Designing a minibinder against a Psychrobacter winged helix-turn-helix regulator

The target was a winged helix-turn-helix transcriptional regulator from an unclassified Psychrobacter, with this sequence: MSKIVTKHIIKDAIETQSSQPNQVDNQIDNQMNSQIGNDEGSHDGNDKPYLLADECPITQFMLLVGGKWKPIIICLLVKHSVMRFSQLHHAIAGISEKVLATQLKELETAQLISRTTYPQIPPKVEYSLTEKGHSILPIFQQIVVWSEQNLDQFNP

The site lay mainly along a helix near the target's C-terminus, where hydrophobic side chains sat among polar and charged ones. The run began from a helical minibinder of 88 residues: SSPYAEMAFNIIQLLARGEVKKAIKLLEAAIELVKYEKIRELLKEALKEVKEKGNADPKLQGKLFYRAKKVPENNEELAKTVERIVNQ

Modelled complex:
């Protein structure tokens, strides 16, 4: 009775993904984060009565790895160690090549994945998690545990 | 996947589930069974943190898994021990 943790993460994410037709993740407009006093329940007299998104570590983390696609990409690279673009595209139902390329570029810029190009004909390009990228895995595993306990689709 | 990768992943999984006693048991056994000093050093550091706080820094856990994935060699004793501890 062997059970692979990556099977848990990837299978659940892929099944959820196949029912999602669009992409609305990562479209946070920081241009609209001016302080607007429509907060209910705020108390007057605080040094800093409102928390800006730039000051919230959870918000910044979710900007880095959140959304529909980035968690799936990370889980695939945990399971398969190294993947080419076409393998990633094939493994993620409903993602366009343009969106996948953008997601991979953002993950690479965040230093969570590495892109390795081998000088051959045709060129071979591979993606893998960095050491920083692997540090996300324990956090994601706790999210999996929470989801299995608290979300109806994972808790029969 | 190699025995080293499975060992590191199971440590992460046990800690994520809050199974601290099992994680300590696996860490202690792995320290004796791994054949790579850099991996042993990471395991010792993780064991210290888990004993002190009931968990280990995610960066440390990720580093352990990253290095463990790079070890291709079999280690039958490690693999059997991981399976035994996890299935207790």
């Amino acid at each position: 009775m062997s059970k692979i943790v990556t099977k848990h993460i990837i299978k659940d994410a892929i099944e959820t993904q196949s029912s999602q037709p669009n992409q609305v993740d990562n479209q946070i407009d920081n241009q609209m984060n001016s302080q607007i006093g429509n907060d209910e329940g705020s108390h007057d007299g605080n040094d800093k009565p409102y928390l800006l998104a730039d000051e919230c570590p959870i918000t910044q983390f979710m900007l880095l790895v959140g959304g529909k696609w980035k968690p799936i990409i990370i889980c695939l690279l945990v399971k398969h160690s190294v993947m080419r673009f076409s393998q990633l595209h094939h493994a993620i139902a409903g993602i366009s090549e343009k969106v996948l390329a953008t997601q991979l570029k953002e993950l690479e810029t965040a230093q969570l994945i590495s892109r390795t190009t081998y000088p051959q004909i045709p060129p071979k390009v591979e993606y893998s998690l960095t050491e920083k990228g692997h540090s996300i895995l324990p956090i994601f595993q706790q999210i999996v545990v929470w989801s299995e306990q608290n979300l109806d689709q994972f808790n029969p | 996947s190699s025995p080293y990768a499975e060992m590191a992943f199971n440590i992460i999984q046990l800690l994520a589930r809050g199974e601290v006693k099992k994680a300590i048991k696996l860490l202690e056994a792995a320290i004796e069974l791994v054949k790579y000093e850099k991996i042993r050093e990471l395991l010792k550091e993780a064991l210290k943190e888990v004993k002190e706080k009931g968990n280990a820094d995610p960066k440390l856990q990720g580093k352990l898994f990253y290095r463990a994935k790079k070890v291709p060699e079999n280690n039958e004793e490690l693999a059997k021990t991981v399976e035994r501890i996890v299935n207790q």

All structures and binding effects described here were computed, and none was measured.

The starting binder met the target through helices 1 and 4. From helix 1, F9, I12 and A16 lay against a surface that included the target's L137, P138 and Q141. From helix 4, P58 and Q61 met the target's P138, F65 covered its V78, H134 and L137, and K63, Y66 and K69 faced a more polar area around its S81, E131 and H134. Each step was made on the current lead, the best design up to that point, and compared with it.

The first step was P58→H, in helix 4, where the proline rested on the target's P138 and I139. Predicted binding was improved, and the variant became the current lead. H58 kept the same partners, while farther along the helix the binder's K69 gained a hydrogen bond to the backbone of the target's L77. The larger ring may have covered the patch better, or removing the proline may have let the helix settle differently.

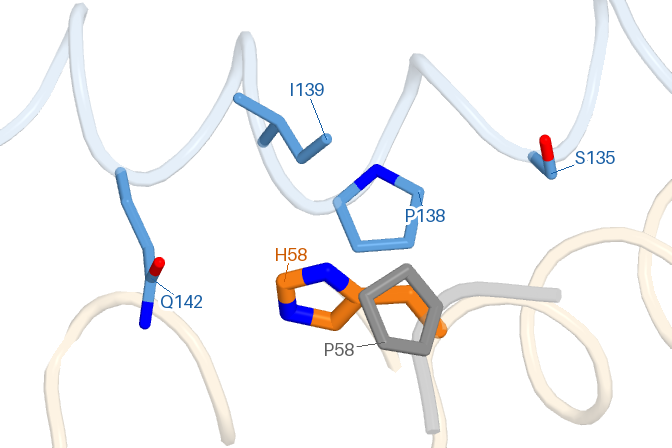
P58→H, with the old side chain in gray, the new one in orange and the target's S135, P138, I139 and Q142 in blue. In every panel, a dashed line is a polar contact in that particular model; the discussion ignores those that don't recur across predictions.

Step 2 combined I39→V, A46→V and Y66→H. The first two positions, in helix 3, had no consistent contact with the target, whereas Y66 in helix 4 lay against the target's E131 and H134. The variant scored far below the current lead and was dropped. It could not be placed reliably on the target, and this step alone could not distinguish a disturbed fold from a disturbed interface.

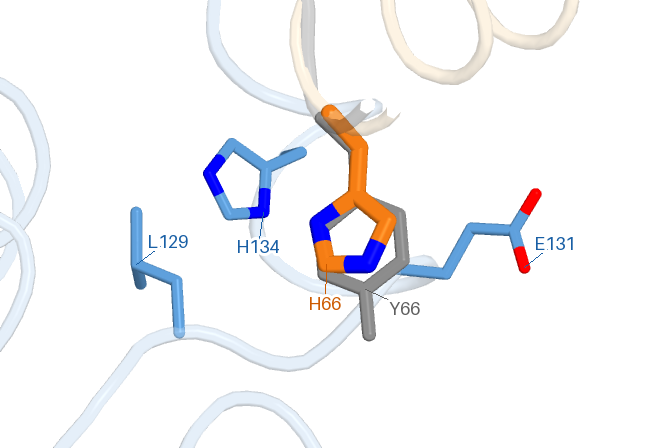
Y66→H overlaid on the earlier design's pose, near the target's L129, E131 and H134.

Step 3 made Y66→H by itself, replacing the same tyrosine over the target's E131 and H134. This design was predicted to bind far worse and was not kept. Again no dependable pose emerged, so the histidine was enough to cause the loss in this background. Its smaller, more polar ring perhaps could not stand in for tyrosine with the neighboring side chains as they were.

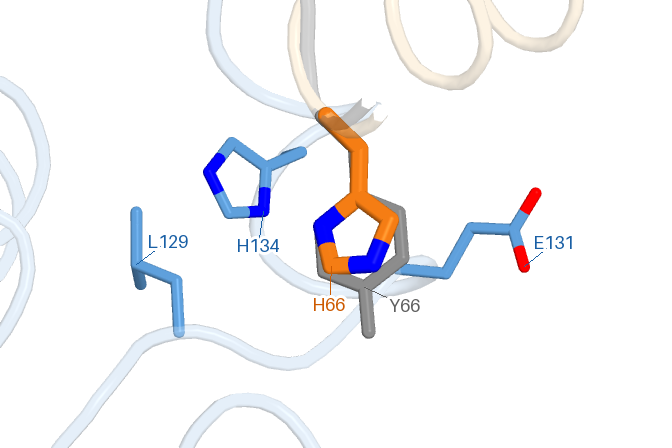
The single substitution Y66→H on the earlier design's pose, with the target's L129, E131 and H134.

In step 4 the substitution was K69→H. The lysine, in helix 4, touched the target's S81 and formed hydrogen bonds to its H134 and the backbone of its L77. The change was computed to be strongly unfavorable, and the lysine stayed. The variant's position on the target was uncertain. A short, rigid histidine probably could not reproduce the bonds of a long, flexible lysine, and nothing else had changed to compensate.

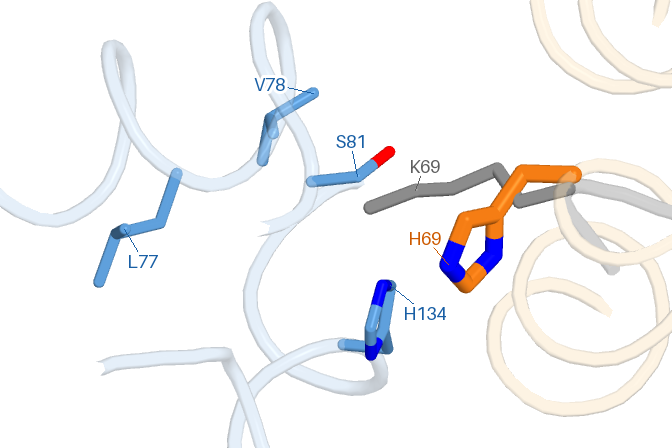
K69→H laid onto the earlier design's pose, beside the target's L77, V78, S81 and H134.

Step 5 altered helix 4 with Q61→E, K63→Q and F65→V. Q61 had touched the target's P138, K63 its E131, and F65 its V78, H134 and L137. Predicted binding was greatly reduced, and the set was discarded. There was no trustworthy complex to inspect. Valine is short and poorly suited to a helix, and the other changes made the binder more negative near an acidic target residue, but none of these possible causes was isolated.

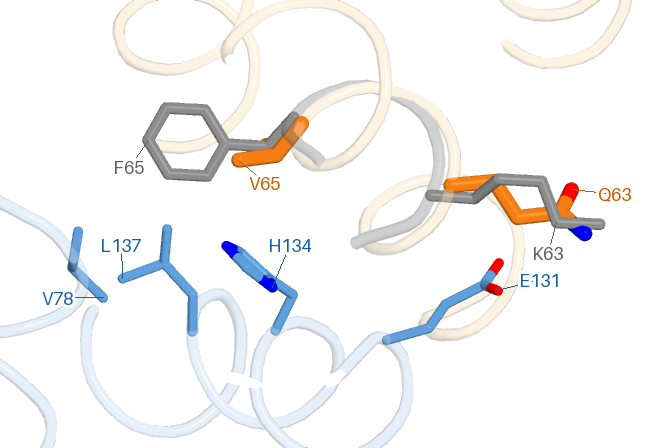
F65→V and K63→Q superposed on the earlier design's pose, with the target's V78, E131, H134 and L137.

Step 6 was F9→Y in helix 1, where the phenylalanine now lay on the target's L137 and Q141. The variant scored below the current lead, so F9 was retained. The prediction did not settle on a clear binding arrangement. Tyrosine adds only a hydroxyl, which suggested that a polar tip was costly at this partly hydrophobic contact.

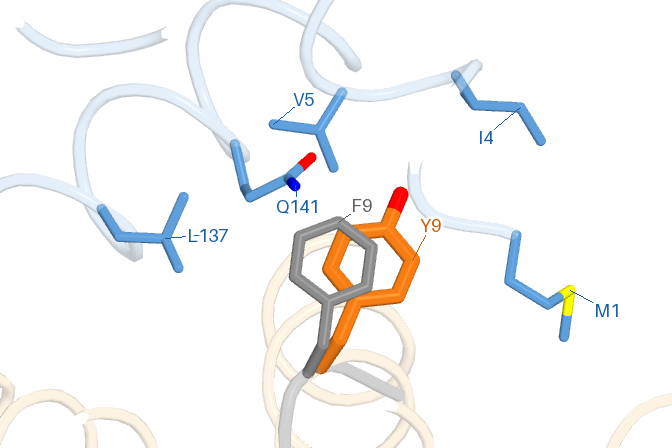
F9→Y with the target's M1, I4, V5, L137 and Q141.

Step 7 brought together Y66→H, R67→Y and K69→T, all in helix 4. Y66 lay on the target's E131 and H134, R67 had no lasting contact, and K69 reached the target's L77, S81 and H134. The combination was predicted to bind far better, and all three substitutions passed into the current lead. The binder shifted on the target. H66 sat against the target's T130, E131 and H134 and made a hydrogen bond to H134, while Y67 only grazed E131 and T69 only brushed S81 and H134.

The histidine that had been so costly alone was thus accommodated in new company. One reading is that shortening residue 69 let the helix reseat, with H66 taking over the lysine's hydrogen bond to the target's H134. Neither R67→Y nor K69→T was tried alone, however, so the gain belonged to the group.

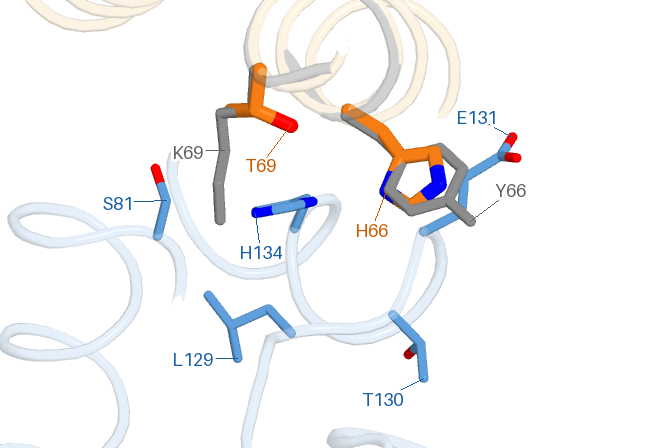
Y66→H and K69→T, with the old binder laid onto the new pose near the target's S81, T130, E131 and H134.

Step 8 reversed a charge with E19→K, at a binder loop position that had no steady partner on the target. Predicted binding was essentially unchanged, and the substitution was not carried forward. Although the pose moved, the lysine found no lasting contact either, which probably explained why its charge mattered so little.

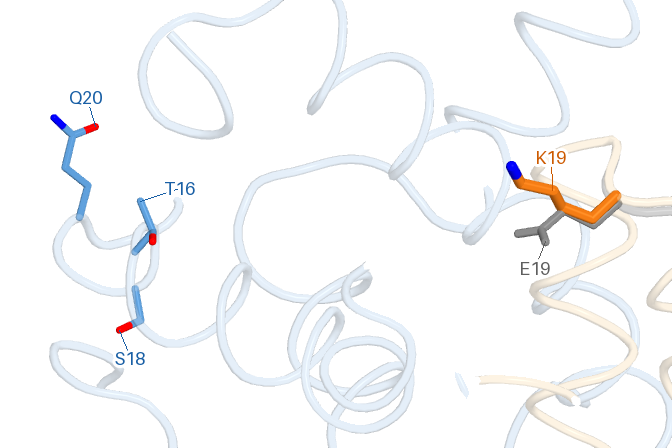
E19→K with the target's T16, S18 and Q20.

Step 9 was K63→R, where the helix 4 lysine leaned on the target's E131. It scored about level with the current lead, which stayed as it was. The arginine kept the contact and added a salt bridge to E131. Such pairs often bring little at a protein's surface, because both charges give up favorable interactions with water, and that may have been the case here.

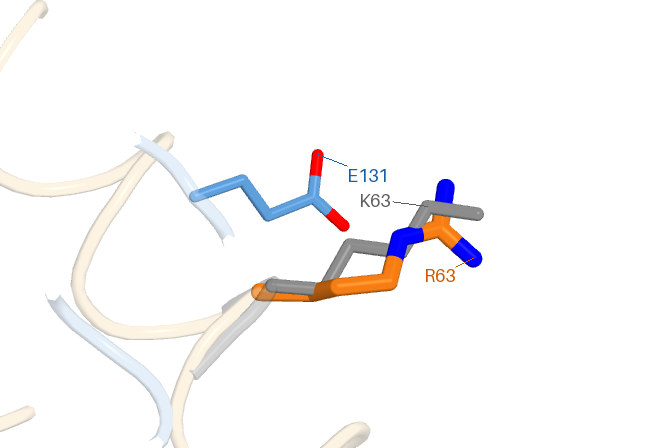
K63→R beside the target's E131.

In step 10, F65→M replaced the helix 4 ring that covered the target's V78, H134 and L137. The substitution was computed to be favorable and joined the current lead. The pose shifted, and M65 lay against H134 and L137 without retaining the contact to V78. The contacts alone did not explain the gain, though a flexible, unbranched hydrophobic chain may have fitted between the helices more easily than a rigid ring.

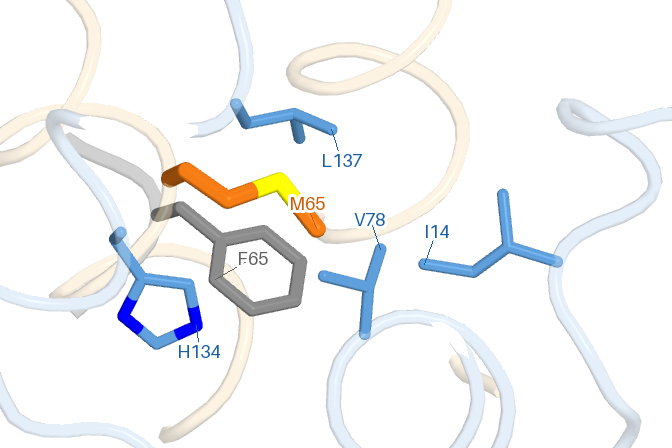
F65→M among the target's I14, V78, H134 and L137.

Step 11 repeated K63→R with M65 in place, the lysine still resting on the target's E131. The variant was predicted to bind about as well as the current lead and was not adopted. The salt bridge to E131 formed again, so in both backgrounds a plausible charge pair brought no clear predicted benefit.

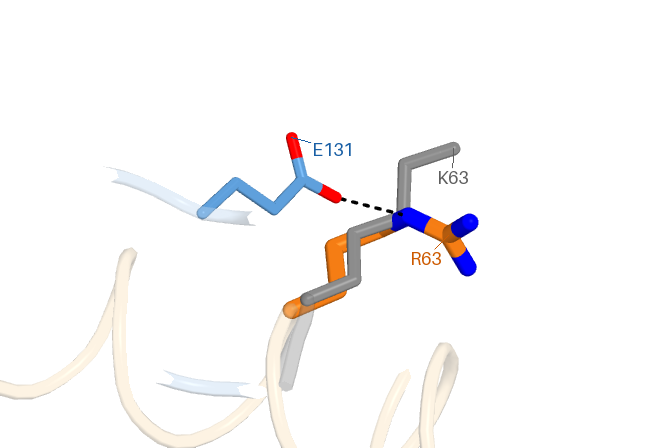
K63→R and the target's E131.

Step 12 combined F9→Y, the reversion H58→P and K63→R. By then F9 touched the target's V78, L137 and Q141, H58 its P138 and I139, and K63 its E131. Together the changes were predicted to destabilize the complex, and none was kept. In a shifted pose, Y9 held its contacts and added a hydrogen bond to the target's Q141, and R63 made its salt bridge, but P58 only skimmed the target's S135 and P138. Given the earlier single substitutions, the tyrosine and the proline were the likelier causes.

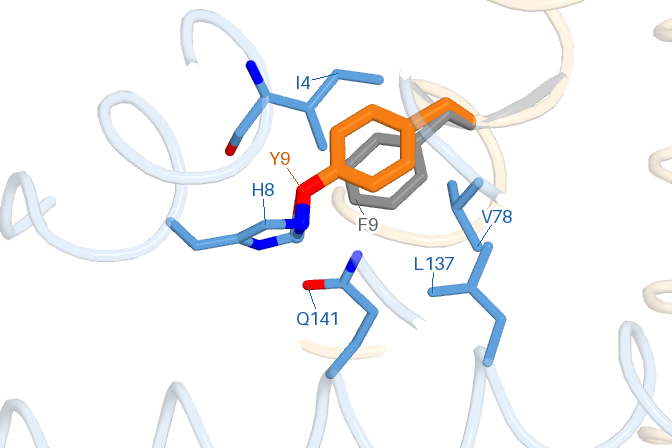
F9→Y, with the old binder laid onto the new pose near the target's V78, L137 and Q141.

Step 13 made S2→N, I12→M and P72→K. S2 and P72 were loop residues without persistent target contacts, while I12 in helix 1 sat on the target's L137 and P138. The design scored far below the current lead and was set aside. M12 kept those partners and also reached Q141, but the binder moved and its M65 lost contact with the target's L137. The longer side chain may have displaced helix 4, although the loop changes could also have contributed.

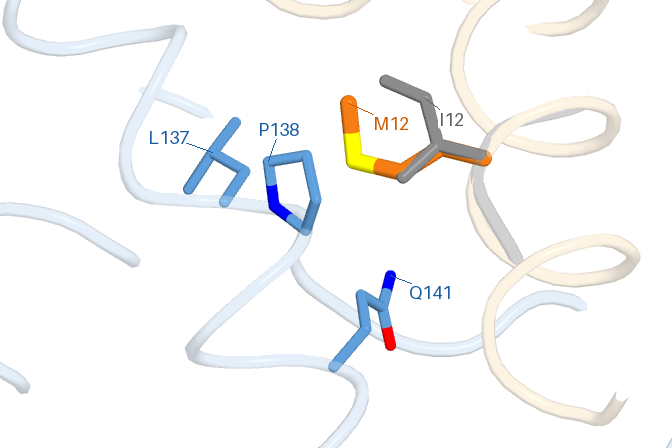
I12→M, with the old binder superposed on the new pose beside the target's L137, P138 and Q141.

Step 14 consisted of A16→F, T69→L and P72→K. A16 in helix 1 lay against the target's Q141, T69 made only glancing contact with its S81 and H134, and P72 had no regular partner. Predicted binding fell sharply, and the current lead stood. No credible placement was found. A phenyl ring where a methyl group already met the target could have pushed the proteins apart, but its effect could not be separated from the other two.

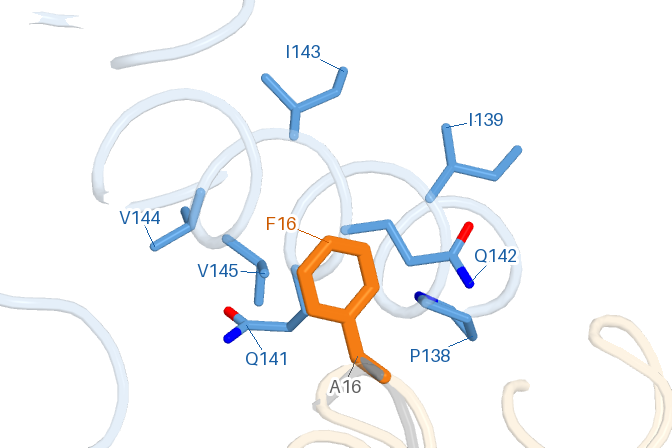
A16→F overlaid on the earlier design's pose, near the target's P138, Q141, Q142 and V145.

Step 15 returned to F9→Y alone, with the phenylalanine on the target's V78, L137 and Q141. The variant was predicted to bind worse and was not retained. Y9 preserved these contacts and formed a hydrogen bond to Q141. That bond presumably did not repay the cost of drawing a hydroxyl out of water, in keeping with both earlier variants that had tyrosine here.

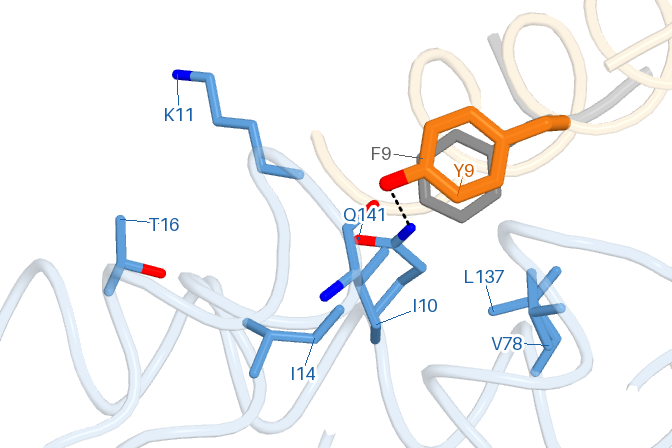
F9→Y with target residues including I14, V78, L137 and Q141.

Step 16 joined A5→T, F9→L and P72→D. Of the original residues, only F9 steadily engaged the target, at V78, L137 and Q141; A5 lay a turn earlier in helix 1 and P72 in a loop. The set was computed to be highly unfavorable and was dropped. The binding geometry was left unresolved. Leucine may have been too small to replace the ring, though every variant that changed P72 had also fared very poorly, so a structural role for the proline remained possible.

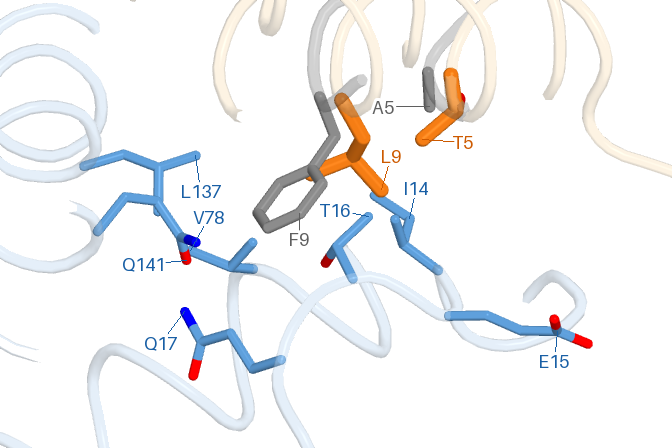
F9→L and A5→T on the earlier design's pose, with target residues including I14, V78, L137 and Q141.

Step 17 was M65→L, where the methionine lay on the target's H134 and L137. Predicted binding was reduced, and methionine stayed. The leucine touched the same residues, but the binder's F9 lost its contact with the target's V78. Leucine's branched shape may have altered the packing where helices 1 and 4 met the same patch.

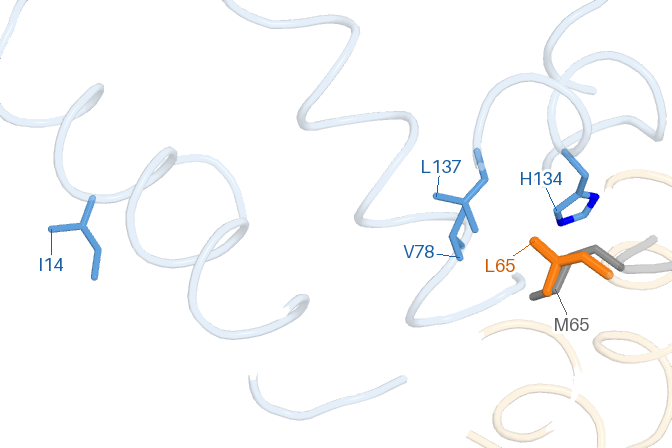
M65→L near the target's I14, V78, H134 and L137.

In step 18, I12→K replaced the helix 1 isoleucine that rested on the target's L137 and P138. It was predicted to destabilize the complex severely and was not kept. The variant could not be positioned with any certainty. Most likely these nonpolar target side chains offered nothing to offset the burial of a charge.

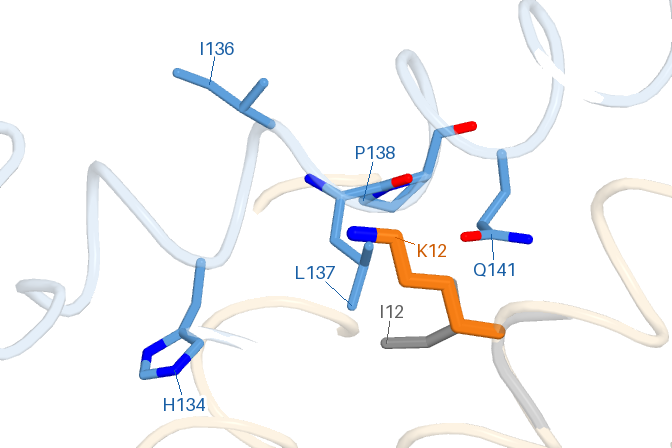
I12→K laid onto the earlier design's pose, with the target's H134, L137, P138 and Q141.

The best design overall was the one from step 10, carrying P58→H, F65→M, Y66→H, R67→Y and K69→T. It was predicted to bind far better than the starting design, and its interface was modelled with confidence. Its sequence was: SSPYAEMAFNIIQLLARGEVKKAIKLLEAAIELVKYEKIRELLKEALKEVKEKGNADHKLQGKLMHYATKVPENNEELAKTVERIVNQ

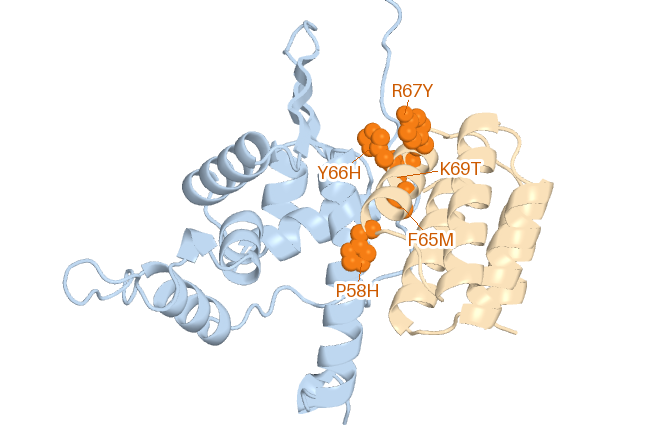
The whole final complex, with the target in pale blue, the binder in pale orange and the side chains that differ from the start as orange spheres.

Taken together, the predictions favored nonpolar side chains over the target's V78, L137 and P138. On the binder, that meant phenylalanine rather than tyrosine at 9, isoleucine at 12, and methionine in preference to phenylalanine or leucine at 65. Histidine did better than proline at 58, over the target's P138 and I139. Among the unchanged binder residues, A16 met the target's Q141, Q61 met its P138, and R17 lay on its V145 with a salt bridge to E148, although none of these was varied alone.

At the polar end of the site, around the target's T130, E131 and H134, the predictions favored the binder's H66 together with Y67 and T69, and accepted either lysine or arginine at 63. They went against a lone histidine substitution at 66 or 69, a hydroxyl at 9 and a lysine at 12. Less certainly, since those changes came in groups, they also disfavored bulk at 16, leucine at 9, methionine at 12, valine at 65 and the loss of P72. An added hydrogen bond or salt bridge was not enough by itself to improve predicted binding, which seemed to depend more on how the two helices fitted the site together.